# Mutating a minibinder against hydroxymyristoyl-ACP dehydratase

The target is hydroxymyristoyl-ACP dehydratase from Bacteroidota, an enzyme of bacterial fatty acid synthesis. The site is made mostly of loops, along with a stretch of helix and a little strand, and it mixes nonpolar and charged side chains.

Target sequence: MGIFEKALISGDELLEYIPQRCPFVMVDSYYGKRELSSFTGLTVRDGNVLTDGNLFSESGLIEHMAQSAAVSAGVDFIARGSSVPKGFIGAVSKMKIRMLPEVGKKLNTTITEIQKFQGISLVSAKVECEDQIVAECELKIFLQENE

The binder has 94 residues and meets the site with its β-strands and N-terminal loop.

Starting binder sequence: ERERERDVERVIIYRREIDSRGKDIRILVFLLVFPDAEDPDRFEIKFRFVYYNGQTGERYVIRKEADVDKDEKERVVEEYLEEAERLIRELLER

Outcomes here rest on computed assessments of the interface rather than measured affinities, and the structures are predictions too. Each design is made from the template, meaning the best binder up to that point.

## Design 1: Glu5Asp

It seems that Glu5Asp, when placed in the template, is inconsequential for predicted binding. In the binder's N-terminal loop, Glu5 forms salt bridges with target Lys96 and Arg98. The shorter Asp keeps the charge but pairs only with Arg98, which suggests that the Lys96 bridge is dispensable. The starting binder remains the template.

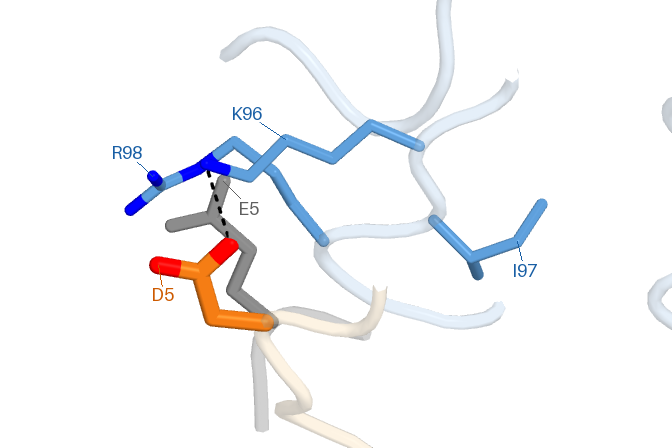
Glu5Asp, with the old side chain in gray, the new one in orange, and target Lys96, Ile97 and Arg98 in blue. In every panel, a dashed line is a polar contact in that particular model; the text counts only contacts that most of the models share.

## Design 2: Arg4Tyr

The short version for Arg4Tyr: likely no change in predicted binding. Arg at this binder loop position only grazes target Ile97 and Arg98, and Tyr does the same, so the ring finds no new surface to cover. The mutation is not kept.

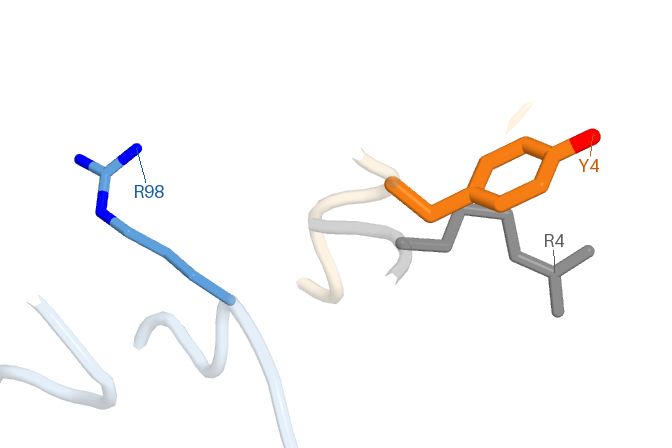
Arg4Tyr beside target Arg98.

## Design 3: Ile13Pro/Leu28Gln/Tyr52Trp

The Ile13Pro/Leu28Gln/Tyr52Trp variant is predicted to bind the target about as well as the template. On binder strand 1, Pro13 gives up a marginal contact with target Ile62. On strand 2, Gln28 still rests against target Phe24, and its amide adds a hydrogen bond to target Glu63. On strand 3, Trp52 covers target Cys22 and Pro23 as Tyr did. The effects may be small or may cancel, and none of the mutations is carried forward.

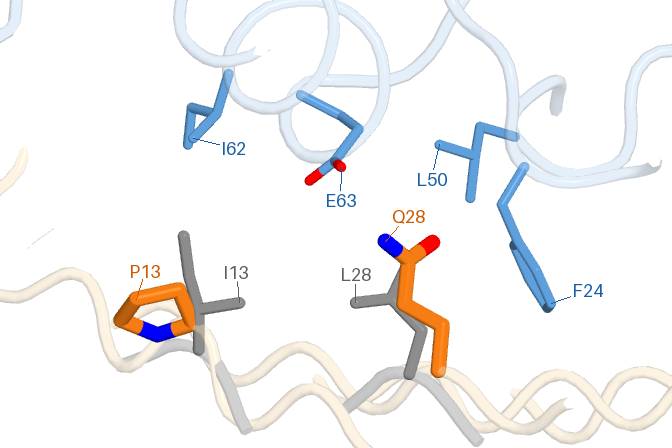
Leu28Gln and Ile13Pro with target Phe24, Leu50, Ile62 and Glu63.

## Design 4: Glu3Thr/Glu5Met/Leu32Gln

Modeling suggests that, upon Glu3Thr/Glu5Met/Leu32Gln, the binder loses affinity for the target. In the binder loop, Thr3 settles against target Met99, while Met5 touches target Lys96 and Arg98 without the former salt bridges. On strand 2, Gln32 keeps Leu's contacts with target Glu58 and Ile62 and adds a hydrogen bond to Ser59. Burying an amide beside Ile62 may cost more than that bond returns, although no mutation is isolated here. The template stays.

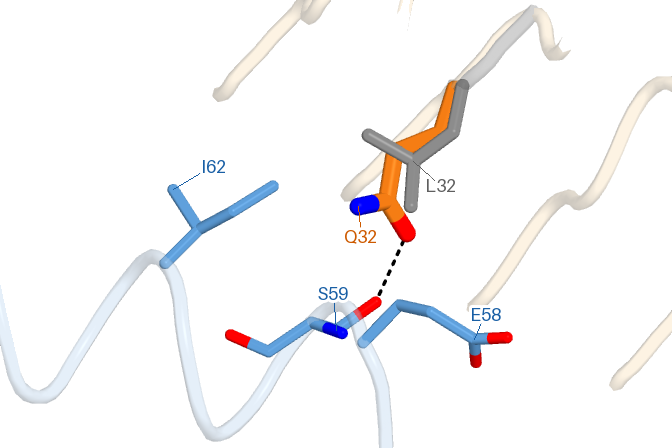
Leu32Gln facing target Glu58, Ser59 and Ile62.

## Design 5: Arg4Lys/Leu32Val/Arg59Tyr

In the template, Arg4Lys/Leu32Val/Arg59Tyr seems unfavorable to predicted binding. Binder Lys4 is as peripheral as Arg was. The shorter Val32 loses target Glu58 and scarcely reaches Ile62. On strand 4, Tyr59 meets target Val49 where Arg met Pro23, and binder Val50 loses its own contact with Val49. Underfilled space against the target helix is a plausible cause, but the strand 4 change could contribute. These mutations are dropped.

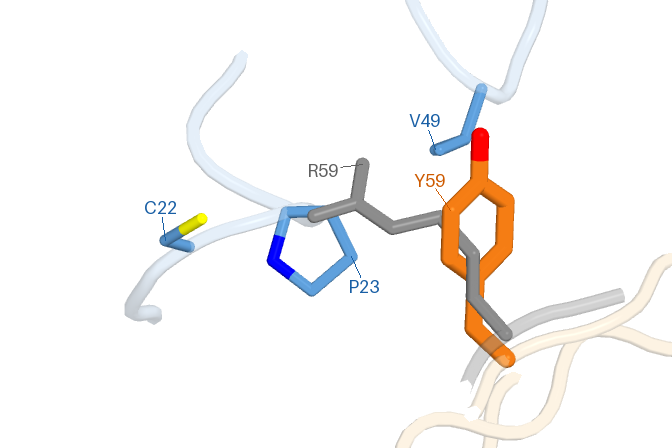
Arg59Tyr with target Cys22, Pro23 and Val49.

## Design 6: Leu32Phe

The short version for Leu32Phe: likely better binding, according to the model. Binder Leu32 lies against target Glu58 and Ile62, and Phe extends that reach to Ser59 and Met95. Its neighbors adjust, with binder Ile13 and Phe30 closing on target Ile62 as binder Val11 lets go. The larger nonpolar ring probably fills the space beside the helix more completely, with no polar group to bury. This design becomes the template.

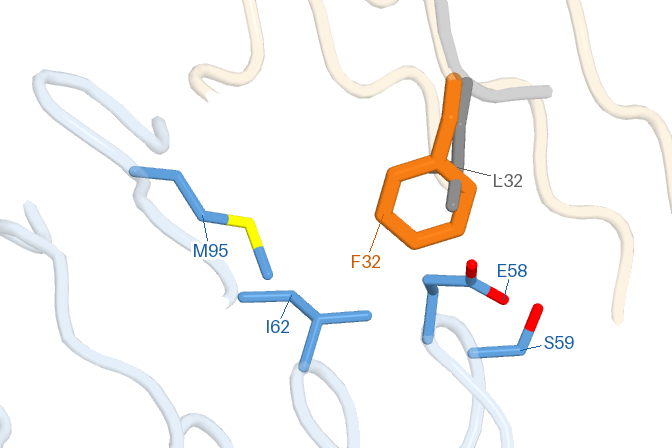
Leu32Phe among target Glu58, Ser59, Ile62 and Met95.

## Design 7: Glu5Leu/Arg48Lys/Val50Ile

The Glu5Leu/Arg48Lys/Val50Ile variant is expected to bind about as well as the template. Binder Leu5 lies along target Lys96 and Arg98 without Glu's salt bridges, another hint that these matter little. On strand 3, Lys48 preserves Arg's salt bridge to target Asp52 and hydrogen bond to Ser59, and adds one to Ser57. Binder Ile50 touches target Phe24 just as Val did. Both strand changes conserve the local chemistry, and the template is unchanged.

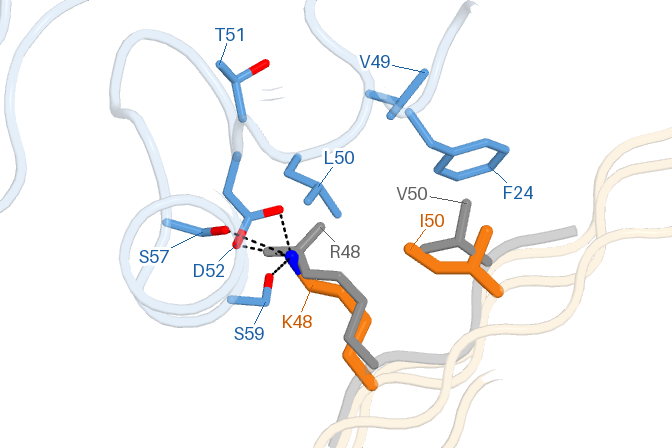
Arg48Lys and Val50Ile near target Phe24, Asp52, Ser57 and Ser59.

## Design 8: Glu5Asp/Val8Ala/Arg63Lys

Modeling suggests that the binder retains its affinity upon Glu5Asp/Val8Ala/Arg63Lys. Binder Asp5 again pairs only with target Arg98. Further along the loop, Ala8 loses Val's contact with target Ile97 but keeps the main-chain hydrogen bond to Met95, which needs no particular side chain. On strand 4, Lys63 maintains Arg's salt bridge to target Asp52. The preserved bonds may explain the tolerance, and nothing is carried forward.

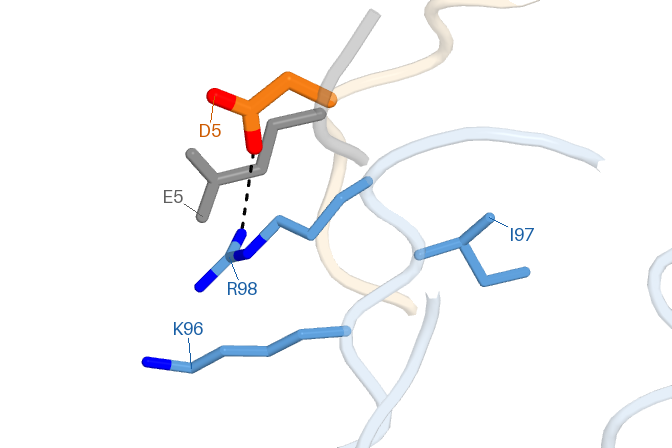
Glu5Asp alongside target Lys96, Ile97 and Arg98.

## Design 9: Arg2Tyr/Glu17His/Phe32His

It seems that Arg2Tyr/Glu17His/Phe32His is strongly unfavorable to predicted binding. Binder Tyr2, unlike Arg, engages target Glu58 and the stretch from Ile97 to Leu100, while position 17 on strand 1 stays at the fringe. Binder His32 hydrogen-bonds to target Ser59 but loses Phe's contacts with Glu58 and Met95, and binder Ile13 and Phe30 come away from target Ile62. The smaller, more polar ring is the likeliest cause, though it is not tested alone. The template keeps Phe32 and takes neither of the other changes.

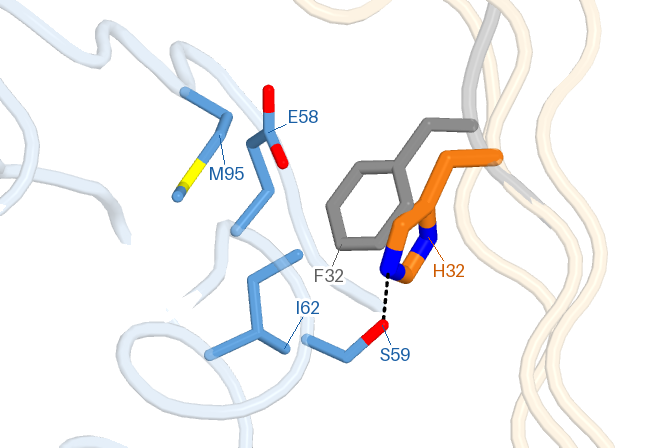
Phe32His among target Glu58, Ser59, Ile62 and Met95.

## Design 10: Arg4Tyr

The short version for Arg4Tyr, now alongside Phe32: likely no change in computed binding. Where Arg only skims target Ile97 and Arg98, Tyr leans on Met99. However, binder Glu3 loses its contact with that same methionine, so the loop appears to trade one contact for another. The template stays as it is.

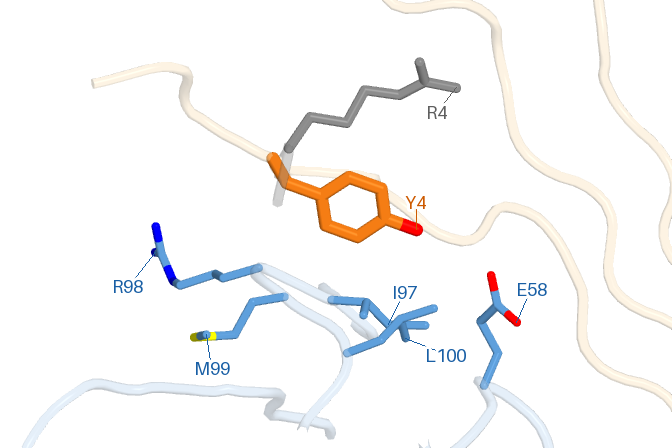
Arg4Tyr with target Glu58 and the stretch from Ile97 to Leu100.

## Design 11: Arg48Ser

The Arg48Ser variant is predicted to bind the target worse. From binder strand 3, Arg48 forms a salt bridge with target Asp52 and a hydrogen bond with Ser59. The short, neutral Ser makes neither. Packing also loosens elsewhere, as binder Phe32 loses target Ile62 and binder Val11 loses target Val92. Since Lys is tolerated in design 7, length and positive charge appear to be what suits this position. Arg48 is retained.

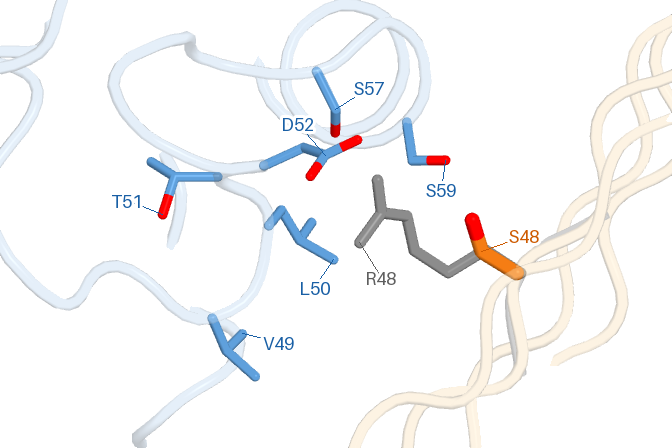
Arg48Ser near target Asp52, Ser57 and Ser59.

## Design 12: Glu5Asp/Phe30Ile/Glu83Ile

Modeling suggests that, upon Glu5Asp/Phe30Ile/Glu83Ile, the binder gains affinity. Binder Asp5 exchanges Glu's salt bridges for a main-chain hydrogen bond with target Arg98. On strand 2, Ile30 keeps Phe's contacts with target Ser59 and Ile62 but yields Leu50 and Glu63 to binder Leu28. Ile83, on the binder helix, makes no lasting contact with the target, and neither did Glu.

Glu5Asp is neutral in earlier designs, so a better fit of the compact Ile30 between its neighbors is a reasonable guess, but the credit cannot be assigned. All three mutations enter the template.

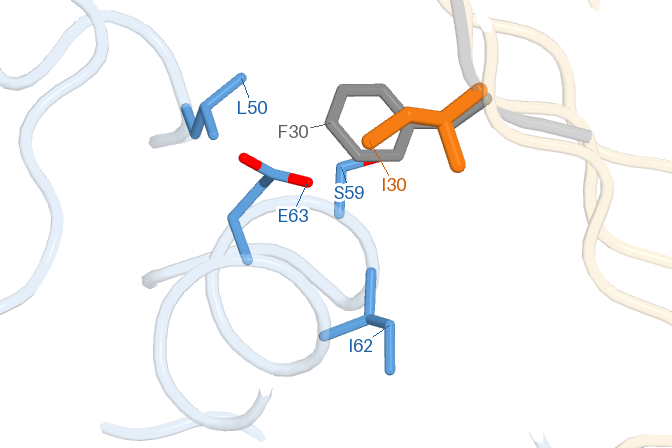
Phe30Ile facing target Leu50, Ser59, Ile62 and Glu63.

## Design 13: Ile13Leu/Arg15Lys/Arg63Phe

Placed in the template, Ile13Leu/Arg15Lys/Arg63Phe seems highly unfavorable to modeled binding. On binder strand 1, Leu13 loses most of Ile's contact with target Ile62, while Lys15 keeps the salt bridge to target Glu63. Binder Phe63 cannot replace Arg's salt bridge to target Asp52 and leaves the interface. The main-chain bond from binder Asp5 to target Arg98 also disappears. Because Lys63 is tolerated in design 8, the lost charge is a likely contributor, perhaps with looser packing at position 13. The set is discarded.

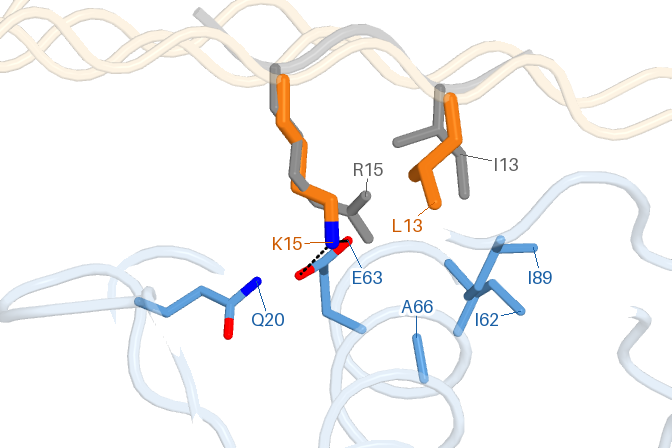
Arg15Lys and Ile13Leu near target Gln20, Ile62 and Glu63.

## Design 14: Arg4Tyr/Arg15Tyr/Val50Phe

The short version for Arg4Tyr/Arg15Tyr/Val50Phe: likely better binding, as modeled. Binder Arg4 lies against target Met99 and Leu100, whereas Tyr4 contacts Glu58, Ile97 and Leu100 and hydrogen-bonds to Glu58. Binder Tyr15 gives up the salt bridge to target Glu63 to cover Pro19, Gln20 and Phe24 and bond to the Arg21 backbone. Binder Phe50 extends Val's contact with target Phe24 to Leu50 and Ser59.

Broader aromatic packing seems to outweigh the lost salt bridges, which include that of binder Arg48 with target Asp52. The share of each ring is unknown, and all three join the template.

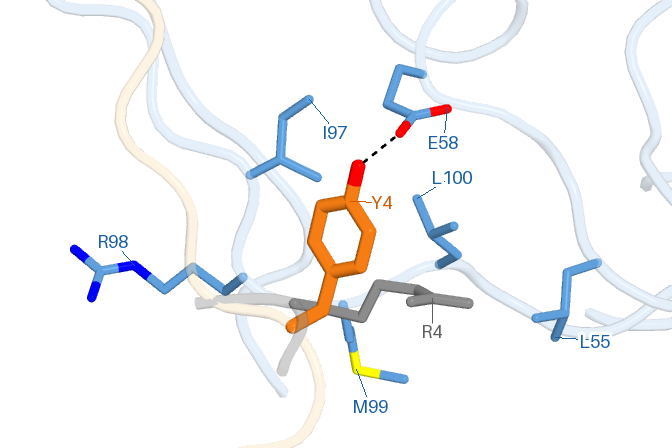
Arg4Tyr near target Glu58, Ile97, Met99 and Leu100.

## Design 15: Tyr51Phe

The Tyr51Phe variant is predicted to bind about as well as the template. Either ring on binder strand 3 has only glancing contact with target Phe24. Side chains alternate faces along a strand, so with binder positions 50 and 52 facing the target, the hydroxyl probably points away. Tyr51 stays.

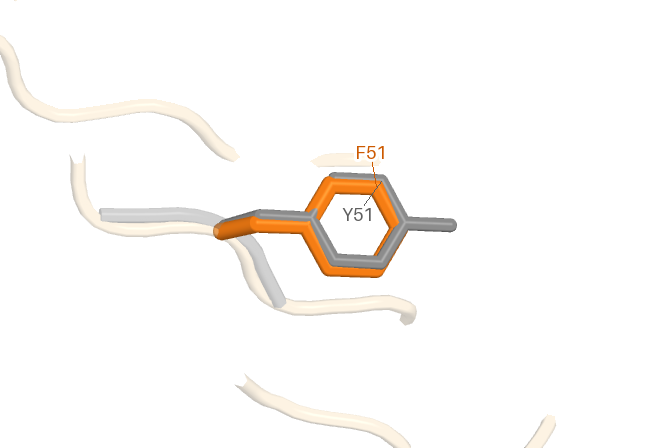
Tyr51Phe, with no target residue near enough to be drawn.

## Design 16: Arg26Gln/Phe32Asp/Phe34Met

Modeling suggests that the binder loses a great deal of affinity upon Arg26Gln/Phe32Asp/Phe34Met. All three sit on binder strand 2. Gln26 preserves Arg's contacts with target Arg21, Cys22 and Phe24, and Met34 loses only faint contacts. Asp32 hydrogen-bonds to target Ser59 but gives up all of Phe's packing against the helix and Met95. The binder shifts on the target, and its Asp5 loses main-chain bonds to target Ile97 and Arg98. A short carboxylate in a partly nonpolar space next to target Glu58 is the probable cause, though it is not isolated. The template is unchanged.

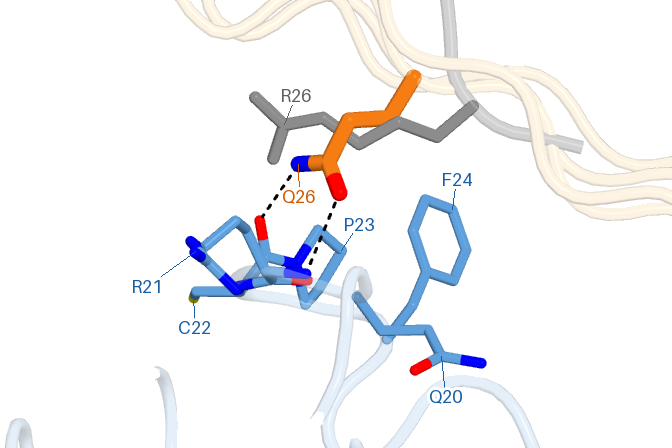
Arg26Gln beside the target loop from Gln20 to Phe24.

## Design 17: Phe47Gln

It seems that Phe47Gln, when placed in the template, makes no difference to predicted binding. Neither side chain at this binder strand 3 position engages the target in a sustained way. A salt bridge appears between binder Asp5 and target Lys96, which the local contacts do not explain. The mutation is not kept.

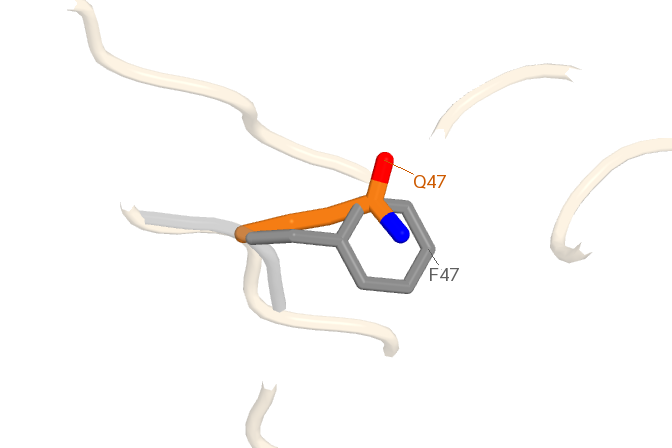
Phe47Gln, with no target residue within drawing range.

## The resulting binder

Design 14 is the best overall. It carries Arg4Tyr/Glu5Asp/Arg15Tyr/Phe30Ile/Leu32Phe/Val50Phe/Glu83Ile and is predicted to bind far better than the starting binder, with a confidently modeled interface.

Final binder sequence: EREYDRDVERVIIYYREIDSRGKDIRILVILFVFPDAEDPDRFEIKFRFFYYNGQTGERYVIRKEADVDKDEKERVVEEYLEIAERLIRELLER

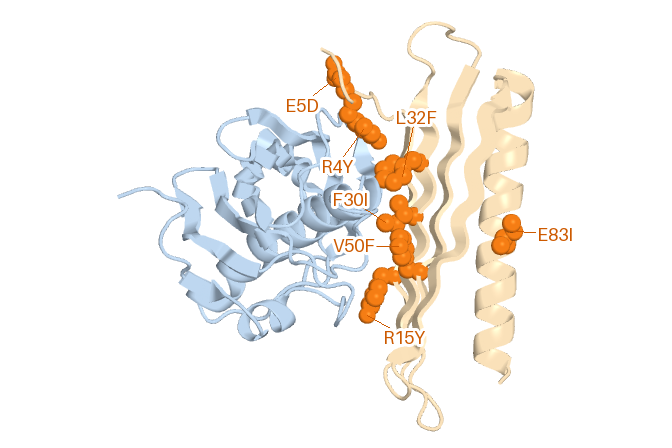
The final complex, with the target in pale blue, the binder in pale orange, and side chains that differ from the start as orange spheres.

## What this target wants from a binder

The predictions favor a nonpolar sheet face against the target helix around Ile62. The clearest preference is for Phe at binder position 32, which also reaches target Met95, with binder Val11, Ile13 and Ile30 nearby. Every design with Gln, Val, His or Asp at position 32 fares worse, even when it gains a hydrogen bond, although each carries other mutations.

Around target Phe24, the favored binder offers aromatic rings at positions 15, 50 and 52, with Tyr15 and Arg26 also bonding to the target backbone. Its N-terminal loop pairs with the main chain of target Met95, Ile97 and Arg98 and tolerates varied side chains. Binder Tyr4 is neutral alone and belongs to an improvement only in combination.

Near target Asp52, the predictions favor Arg or Lys at binder positions 48 and 63, even though only Arg63 keeps its salt bridge in the final model. The mutations tried at binder positions 47 and 51 make little difference. Above all, the predictions argue against a small or polar residue at position 32 and against removing the long, positive side chains that face target Asp52.